# Mutating a minibinder against segregation and condensation protein B

Target, segregation and condensation protein B from Carnobacteriaceae: MSILGEIESLLFVSGDEGLLLADLVALTRQELSLVEEAIQELQQKYSDDEHSGLALVSFAGRYQLVTKGKYAESIRQYAISPFATKLSQAALETLAIIAYKQPLTRAQIDTIRGVQSSGTLQKLQLRDLIESKGRENSPGKPILYGTTDYFMNYFGITDMNQLPDISNLMENNQEDIQDLFNQRYAQLSESEE

Starting binder, 63 residues in three helices: PSREERERERERARELFRQASRELEREPDGPRAQLMFYAAAAYALSVGVTKEELKEILDEVHQ

Folding the sequences together gives this model.
């Protein structure tokens, strides 16, 4: 059994969440150093193969398979097409917060959302919807996040002033927002029946 | 912020949510319409509009 094939398979099925290094070690039952070497080899394999559309990246301690940056336009065209997979409610909420209050650190986003956002930020950054805008001048120099030009194209937004102002979004409202969305979506589905 | 400023902000939030709810009707699966709905709901809740008020707005626009 190939450790590279096993890790690749695990990263593929983990999807958007990816896996921590510790998770890969536990699941493969291999030595930490062997898992690290396999990850490096996989990264290099994807990088060296010009015909592969995939890359292995790490963010916030998680490893994930993603598409290479040079295919971003093709992915953008898919994302705005009728074939697109919808963003999760957590991703939409986080994007809305970043779009309106950027630049923000992860801790500031967590405070506004009332939940940990590291996995969601990882997914959004790997999808090129958000990017680092520098670091906050505070202890730890945490990364400041903001939206990308691709974000504007993905959501069909030509001017940030077209979006509502989310000043003072400081409470955990995730369940209530999801309930409201589910209610509206159900209303719209029932009307068509 | 003054009491009057907060009430004006809440009224604006209600109107934005109403608009976002109608836009979602036009494009229920559209990423922009969905983002606007989530943003408008989050804003309204953050400035003190209750979930119950927002549900009433959804019922109003659905009619």
């Amino acid at each position: 059994m190939s450790i590279l094939g096993e890790i690749e398979s695990l990263l593929f099925v983990s999807g958007d969440e990816g896996l921590l290094l510790a998770d890969l070690v536990a699941l493969t039952r291999q030595e930490l150093s062997l898992v690290e070497e396999a990850i490096q080899e996989l990264q290099q394999k994807y990088s060296d193969d010009e015909h592969s559309g995939l890359a292995l990246v790490s963010f916030a301690g998680r490893y994930q398979l993603v598409t290479k940056g040079k295919y971003a336009e093709s992915i953008r065209q898919y994302a705005i097409s009728p074939f697109a997979t919808k963003l999760s409610q957590a991703a939409l909420e986080t994007l809305a917060i970043i779009a309106y209050k950027q630049p923000l650190t992860r801790a500031q986003i967590d405070t506004i959302r009332g939940v940990q956002s590291s996995g969601t930020l990882q997914k959004l950054q790997l999808r090129d919807l958000i990017e680092s805008k520098g670091r906050e001048n505070s202890p730890g120099k945490p990364i400041l996040y903001g939206t990308t030009d691709y974000f504007m194209n993905y959501f069909g937004i030509t001017d940030m002033n077209q979006l509502p102002d989310i000043s003072n979004l400081m409470e955990n409202n995730q369940e209530d927002i999801q309930d409201l969305f589910n209610q509206r979506y159900a209303q719209l589905s029932e009307s068509e029946e | 912020p003054s009491r009057e400023e907060r009430e004006r902000e809440r009224e604006r939030a209600r109107e934005l949510f109403r608009q976002a709810s109608r836009e979602l009707e036009r494009e229920p699966d559209g990423p922009r319409a969905q983002l606007m709905f989530y943003a408008a709901a989050a804003y309204a809740l953050s400035v003190g509009v209750t979930k119950e008020e927002l549900k009433e707005i959804l019922d109003e626009v659905h009619q």

The site centred on a helical stretch of the target bearing Ile177, Leu180, Phe181 and Arg184. Binder helix 2 lay across it and reached target Leu92, Phe155 and the loop around Pro164. Helix 1 met target Arg184 and Leu188, while helix 3 faced the polar Asp176, Asp179, Gln183 and Gln187.

All structures and binding effects here were computed, and none was measured. Each step was compared with the parent, the best design up to that point. Mutations were made in the binder; residues numbered above 63 belong to the target.

## 1. Asp59Asn + His62Asn

In helix 3, Asp59 hydrogen-bonded to target Gln183 and Gln187, and His62 rested against Gln187. The pair came out ahead in the prediction and was kept. Both asparagines preserved those contacts, and binder Pro31 gained target Tyr154. Neutral amides may suit this glutamine-lined edge, though neither mutation was tested alone.

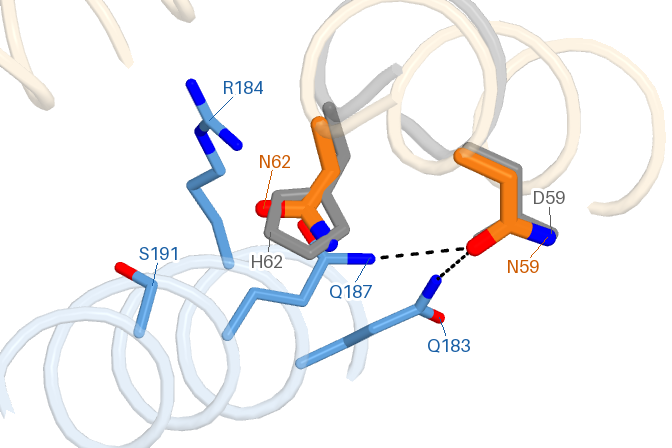
Asp59Asn + His62Asn beside target Gln183 and Gln187, with old side chains gray, new ones orange and target residues blue. Throughout, dashed lines are the polar contacts of just the one model drawn; the text goes by what most predictions agree on, which may be fewer bonds.

## 2. Lys55Phe

Lys55, in helix 3, only grazed target Leu180 and Gln183. The mutation was predicted to be neutral, so the parent stayed. The ring lay against Asp179, Leu180 and Gln183, but losses elsewhere, including binder Pro28's contact with target Leu188, may have offset this.

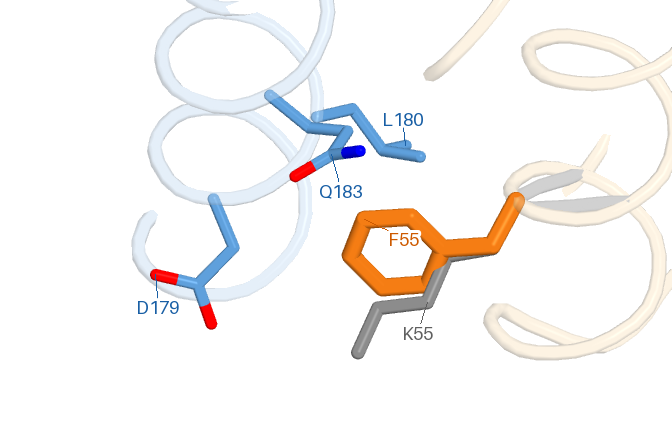
Lys55Phe near target Asp179, Leu180 and Gln183, with the old binder overlaid on the new pose.

## 3. Ala20Glu

Ala20, in helix 1, had no lasting contact with the target. Glutamate was predicted to be beneficial and was carried forward. It found no steady partner either, so the effect was probably indirect: nearby, binder Phe17 gained target Leu180, and binder Leu24 traded Phe181 for Tyr185.

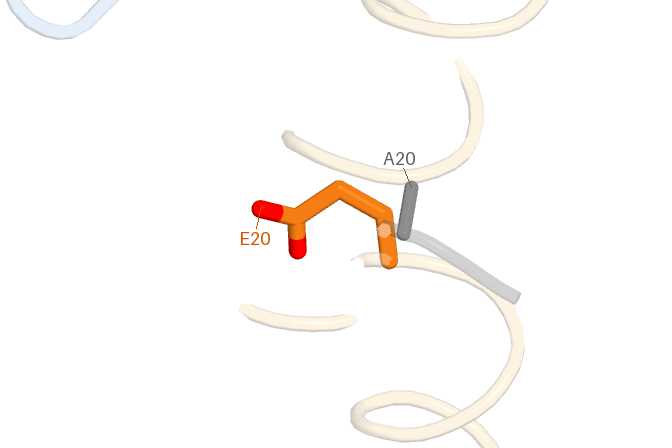
Ala20Glu, with no target residue close enough to draw.

## 4. Pro31Phe + Leu58Asn

Pro31, in helix 2, touched target Tyr154 and Phe155; Leu58, in helix 3, touched Leu180, Gln183 and Arg184. This variant fell far behind in the prediction. Phe31 kept only Phe155, Asn58 hydrogen-bonded to Gln183 and the Leu180 backbone, and the binder shifted. Losing either proline's rigidity or leucine's nonpolar surface could have been responsible.

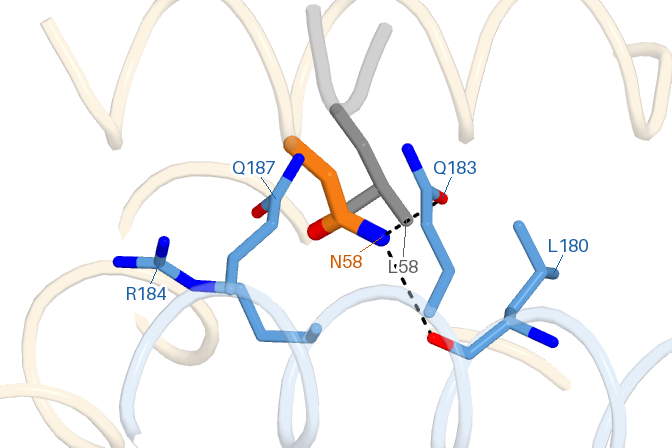
Leu58Asn among target Leu180, Gln183 and Arg184.

## 5. Ala39Asn

Ala39, in helix 2, sat against target Pro164. Asparagine was predicted to be deleterious. The contacts were unchanged and did not explain this, though a larger side chain may fit poorly so near the target loop.

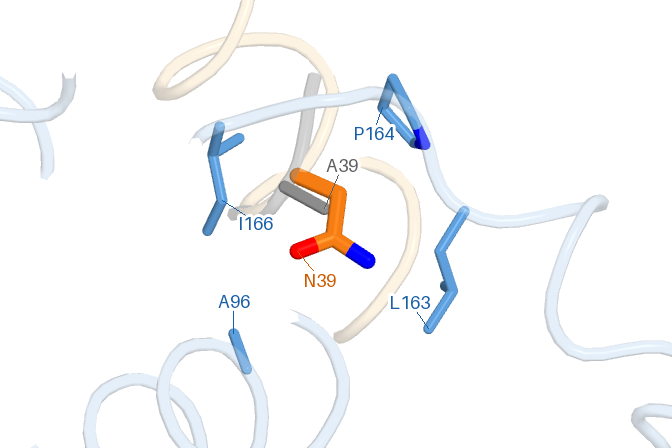
Ala39Asn beside target Leu163, Pro164 and Ile166.

## 6. Arg10Leu + Leu24Phe

In helix 1, Arg10 had no regular target partner, while Leu24 touched target Arg184 and Tyr185. The prediction put the pair ahead, making it the new parent. Leu10 stayed out of the interface, whereas Phe24 spanned Phe181, Arg184, Tyr185 and Leu188. A broad ring plausibly suited this largely nonpolar patch, although its contribution was not isolated.

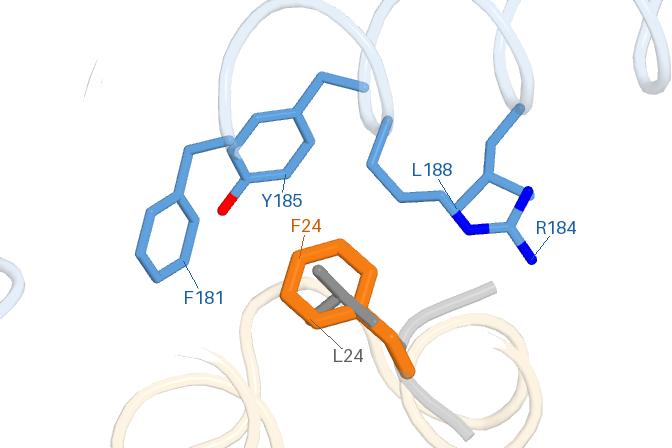
Leu24Phe against target Phe181, Arg184, Tyr185 and Leu188.

## 7. Phe24Met + Ala41Leu

Phe24 covered that patch, and Ala41, in helix 2, touched target Ile177. Together the mutations came out behind in the prediction. Met24 lost Arg184; Leu41 added Leu180 and Phe181, while binder Phe37 lost Leu180. The cost may have come from the missing ring or from crowding by leucine.

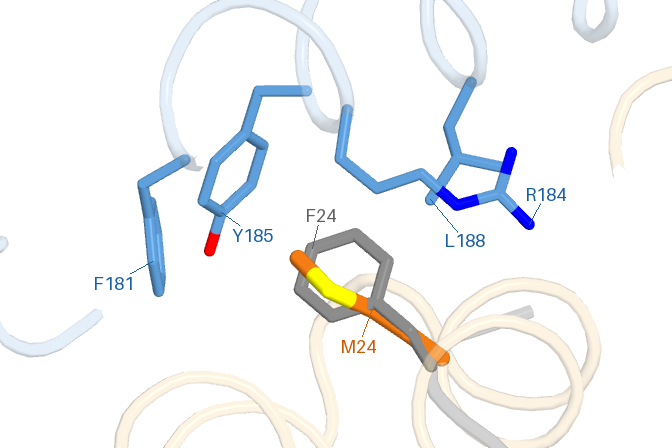
Phe24Met facing target Phe181, Arg184, Tyr185 and Leu188.

## 8. Ser21Tyr + Leu54Met

Ser21, in helix 1, made a backbone hydrogen bond with target Arg184, and Leu54, in helix 3, leaned on Leu180. The combination was predicted to be strongly deleterious. The binder could not be placed reliably, leaving no contacts to interpret. Tyrosine may have been too bulky, or methionine a poor substitute for branched leucine.

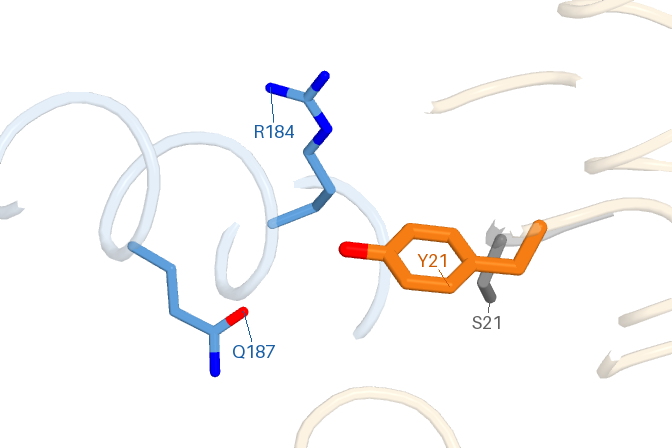
Ser21Tyr near target Arg184 and Gln187.

## 9. Leu16Met + Phe37Asn

Leu16, in helix 1, touched target Pro164, while Phe37, in helix 2, lay against Leu180, Phe181 and Arg184. In the prediction this pair ended far behind, with no dependable binding arrangement. Replacing a central aromatic ring with a small amide seemed the likelier cause, but Met16 could not be excluded.

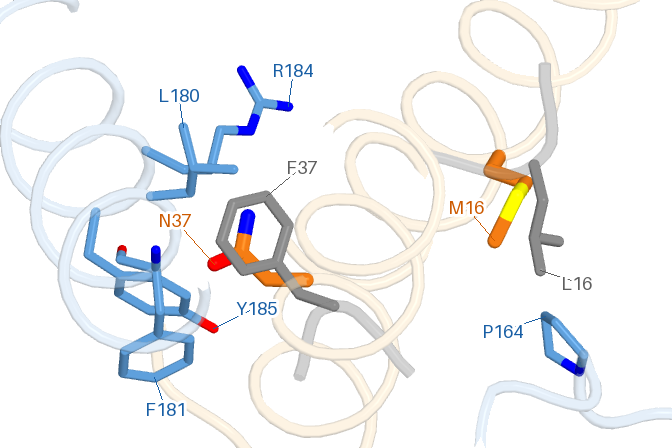
Leu16Met + Phe37Asn with target Pro164, Leu180, Phe181 and Arg184.

## 10. Ala39Phe

Ala39 still touched only target Pro164. Phenylalanine was predicted to be highly deleterious. It reached Ala96, Leu163 and Ile166 as well, but binder Leu35 lost target Leu92 and binder Met36 lost Leu163. Taken with step 5, this suggested that extra bulk here disturbed the fit of helix 2.

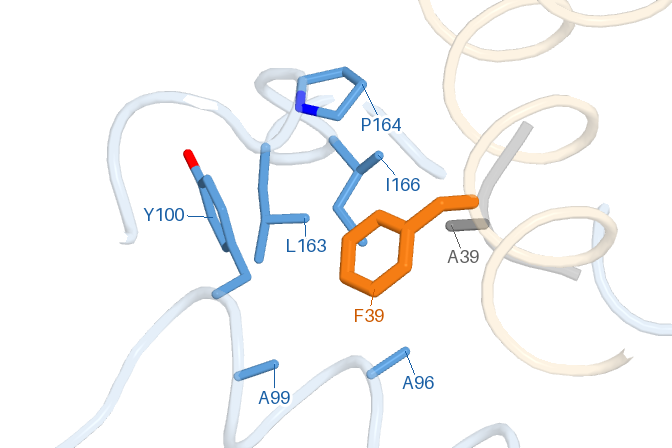
Ala39Phe among target Ala96, Leu163, Pro164 and Ile166.

## 11. Lys55Phe

In the current parent, Lys55 touched target Gln183 and made a backbone hydrogen bond with it. Phenylalanine came out ahead in the prediction and was retained. It covered Asp179, Leu180 and Gln183 as in step 2, and binder Ala42 and Ser46 gained target Leu169 and Asn168, respectively. The mutations kept since that step may have let the ring settle with less disruption elsewhere.

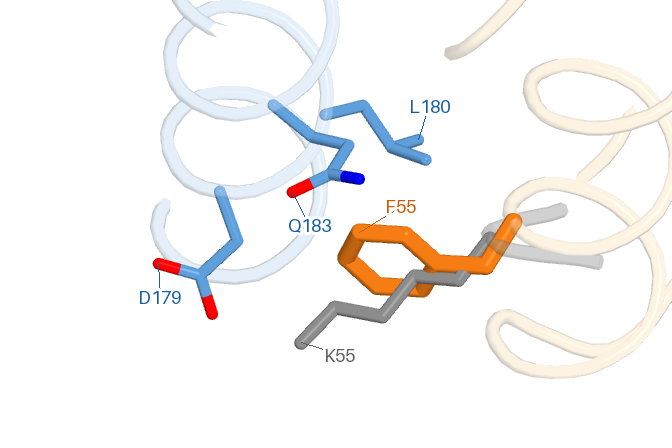
Lys55Phe against target Asp179, Leu180 and Gln183.

## 12. Arg22Leu + Arg32Gln

Arg22, in helix 1, just brushed target Arg184, and Arg32, in helix 2, rested on Phe155. The predicted effect was strongly deleterious. Both contacts persisted, so they offered little explanation. Removing two positive charges might have weakened attraction to this acidic target.

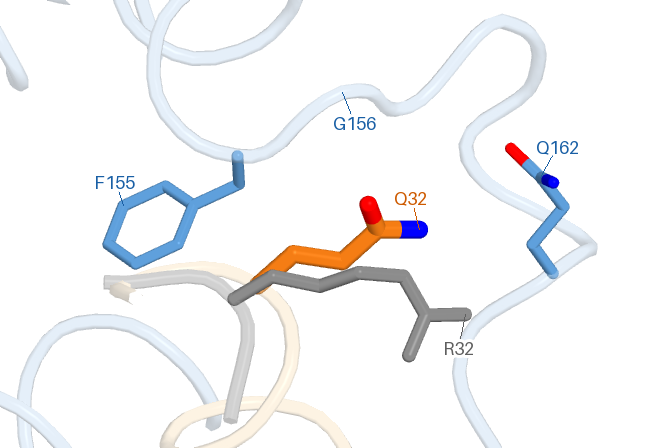
Arg32Gln near target Phe155, Gly156 and Gln162.

## 13. Phe24Leu + Lys51Arg

Phe24 spanned the target patch from Phe181 to Leu188, and Lys51, in helix 3, formed salt bridges with Asp176 and Asp179. The prediction left this variant far behind. Leu24 lost Phe181 and Leu188, whereas Arg51 kept both bridges. That pointed toward the lost ring, without clearing arginine.

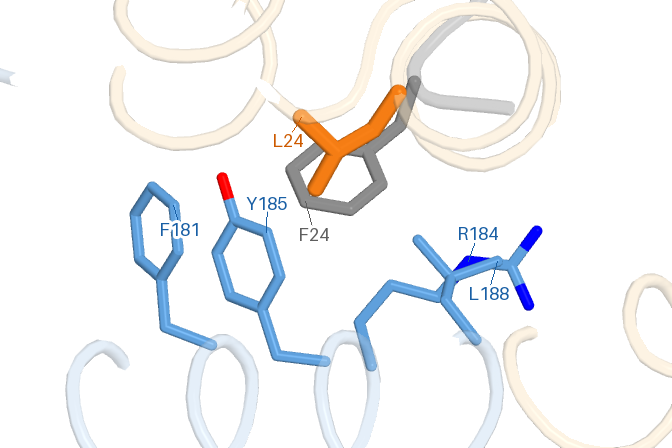
Phe24Leu beside target Phe181, Arg184, Tyr185 and Leu188.

## 14. Gln34Trp + Phe55Arg

Gln34, in helix 2, hydrogen-bonded to target Tyr185, and Phe55 covered Asp179, Leu180 and Gln183. Changing both was predicted to be severely deleterious. Trp34 exchanged the bond for contacts with Leu92, Glu93, Ala96 and Phe181, while Arg55 made only a hydrogen bond to Gln183. Either lost interaction could have mattered.

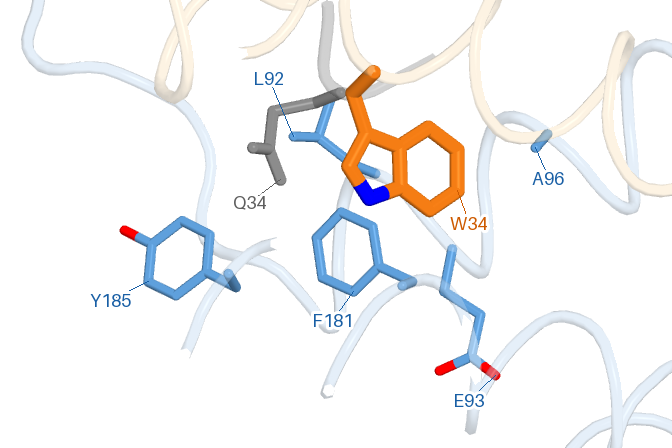
Gln34Trp among target Leu92, Glu93, Phe181 and Tyr185.

## 15. Gln34Met

Gln34, the hydrogen-bond partner of target Tyr185, was next mutated alone. Methionine came out far behind in the prediction. It turned toward Lys86 and Leu92, and binder Asp29 also lost its bond to Tyr185. Nonpolar contact apparently could not replace this small polar network.

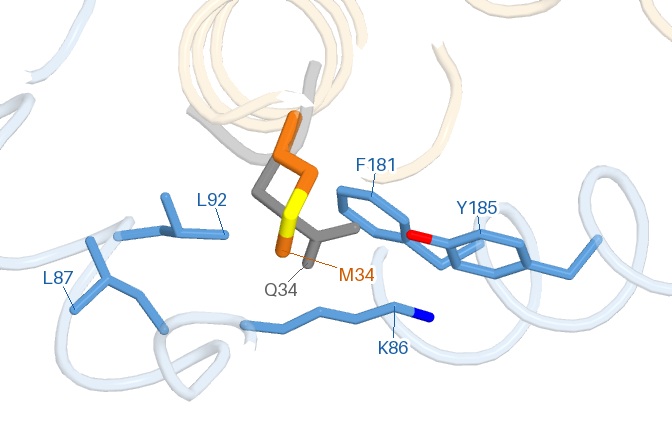
Gln34Met near target Lys86, Leu92 and Tyr185.

## 16. Phe55His

Phe55 lay over target Asp179, Leu180 and Gln183. Histidine was predicted to be deleterious. It kept all three partners and added hydrogen bonds to Gln183, but binder Ser46 lost target Asn168 and Leu169. The smaller, more polar ring may have shielded Leu180 less well.

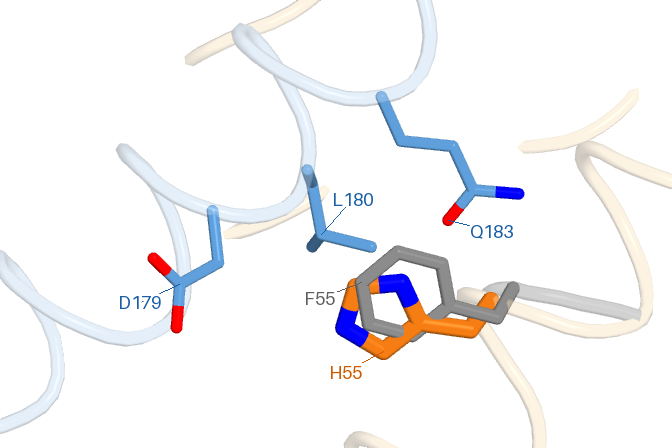
Phe55His over target Asp179, Leu180 and Gln183.

## 17. Glu25Gln

Glu25, in helix 1, touched target Leu188. The amide came out behind in the prediction, despite keeping that contact. The negative charge may have helped near target Arg184, its salt-bridge partner in the starting design, although the parent lacked that bridge.

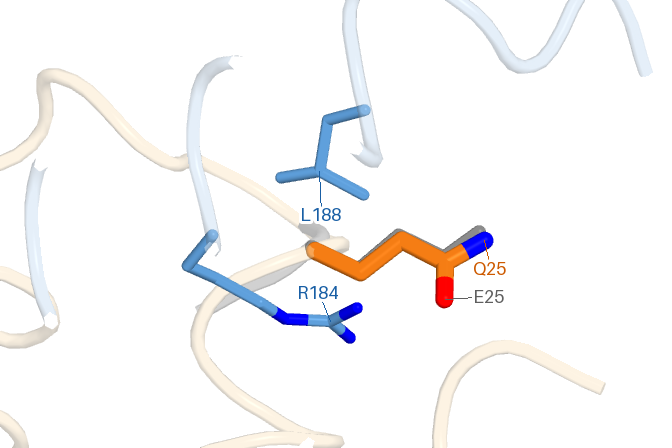
Glu25Gln beside target Arg184 and Leu188.

## 18. Met36Ile + Lys51Gly

Met36, in helix 2, touched target Gln162 and Leu163, while Lys51 paired with Asp176 and Asp179. These mutations were predicted to be strongly deleterious, and the binder's position became uncertain. Glycine cannot form salt bridges, and both replacements favor helices less, so either could have contributed.

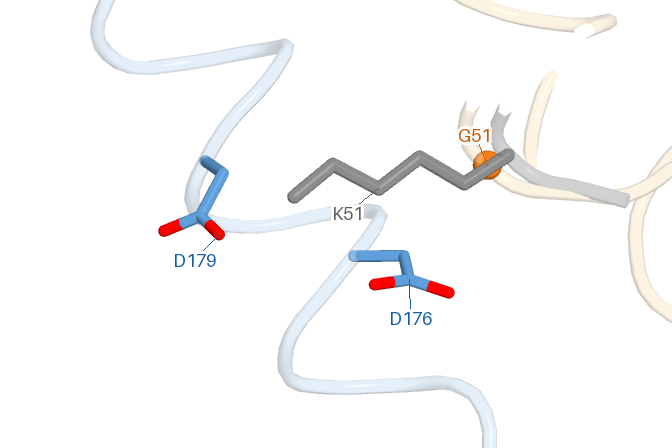
Lys51Gly opposite target Asp176 and Asp179.

## The final design and what the target wants

The best design, from step 11, combined Arg10Leu + Ala20Glu + Leu24Phe + Lys55Phe + Asp59Asn + His62Asn. It came out far ahead of the start in the prediction, with a confidently modelled interface.

Final sequence: PSREERERELERARELFRQESREFEREPDGPRAQLMFYAAAAYALSVGVTKEELFEILNEVNQ

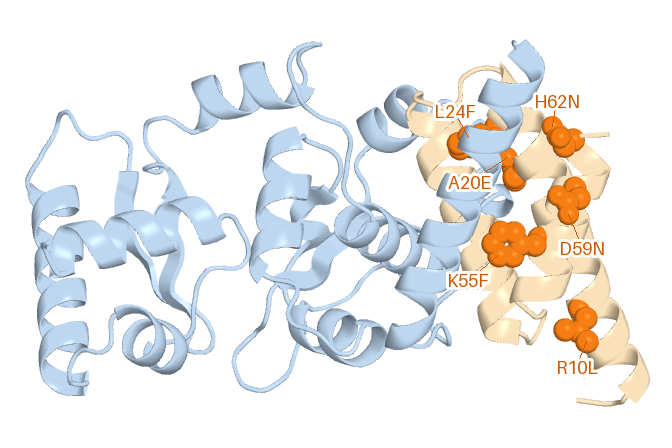
The final complex, with the target pale blue, the binder pale orange and mutated side chains as orange spheres.

The predictions favored aromatic cover of the target helix from Leu180 to Leu188, supplied by binder Phe24, Phe37 and Phe55 alongside Leu54 and Leu58. Of these, only position 55 was varied alone, and its benefit depended on the parent. Binder Leu35 and Tyr38 made broad contacts around target Leu92 but were never mutated.

Around this core, the favored design had a small Ala39 against target Pro164, a hydrogen-bonding Gln34 at Tyr185, an acidic Glu25 near Arg184, a positive Lys51 facing Asp176 and Asp179, and asparagines near Gln187. Binder Glu20 helped without steady contact.

The predictions argued against enlarging position 39, making 34 nonpolar, making 55 polar or neutralizing 25. Paired mutations also cautioned against polar residues at 37 and 58 and against removing the arginines at 22 and 32. Extra contacts alone were a poor guide when they displaced existing ones.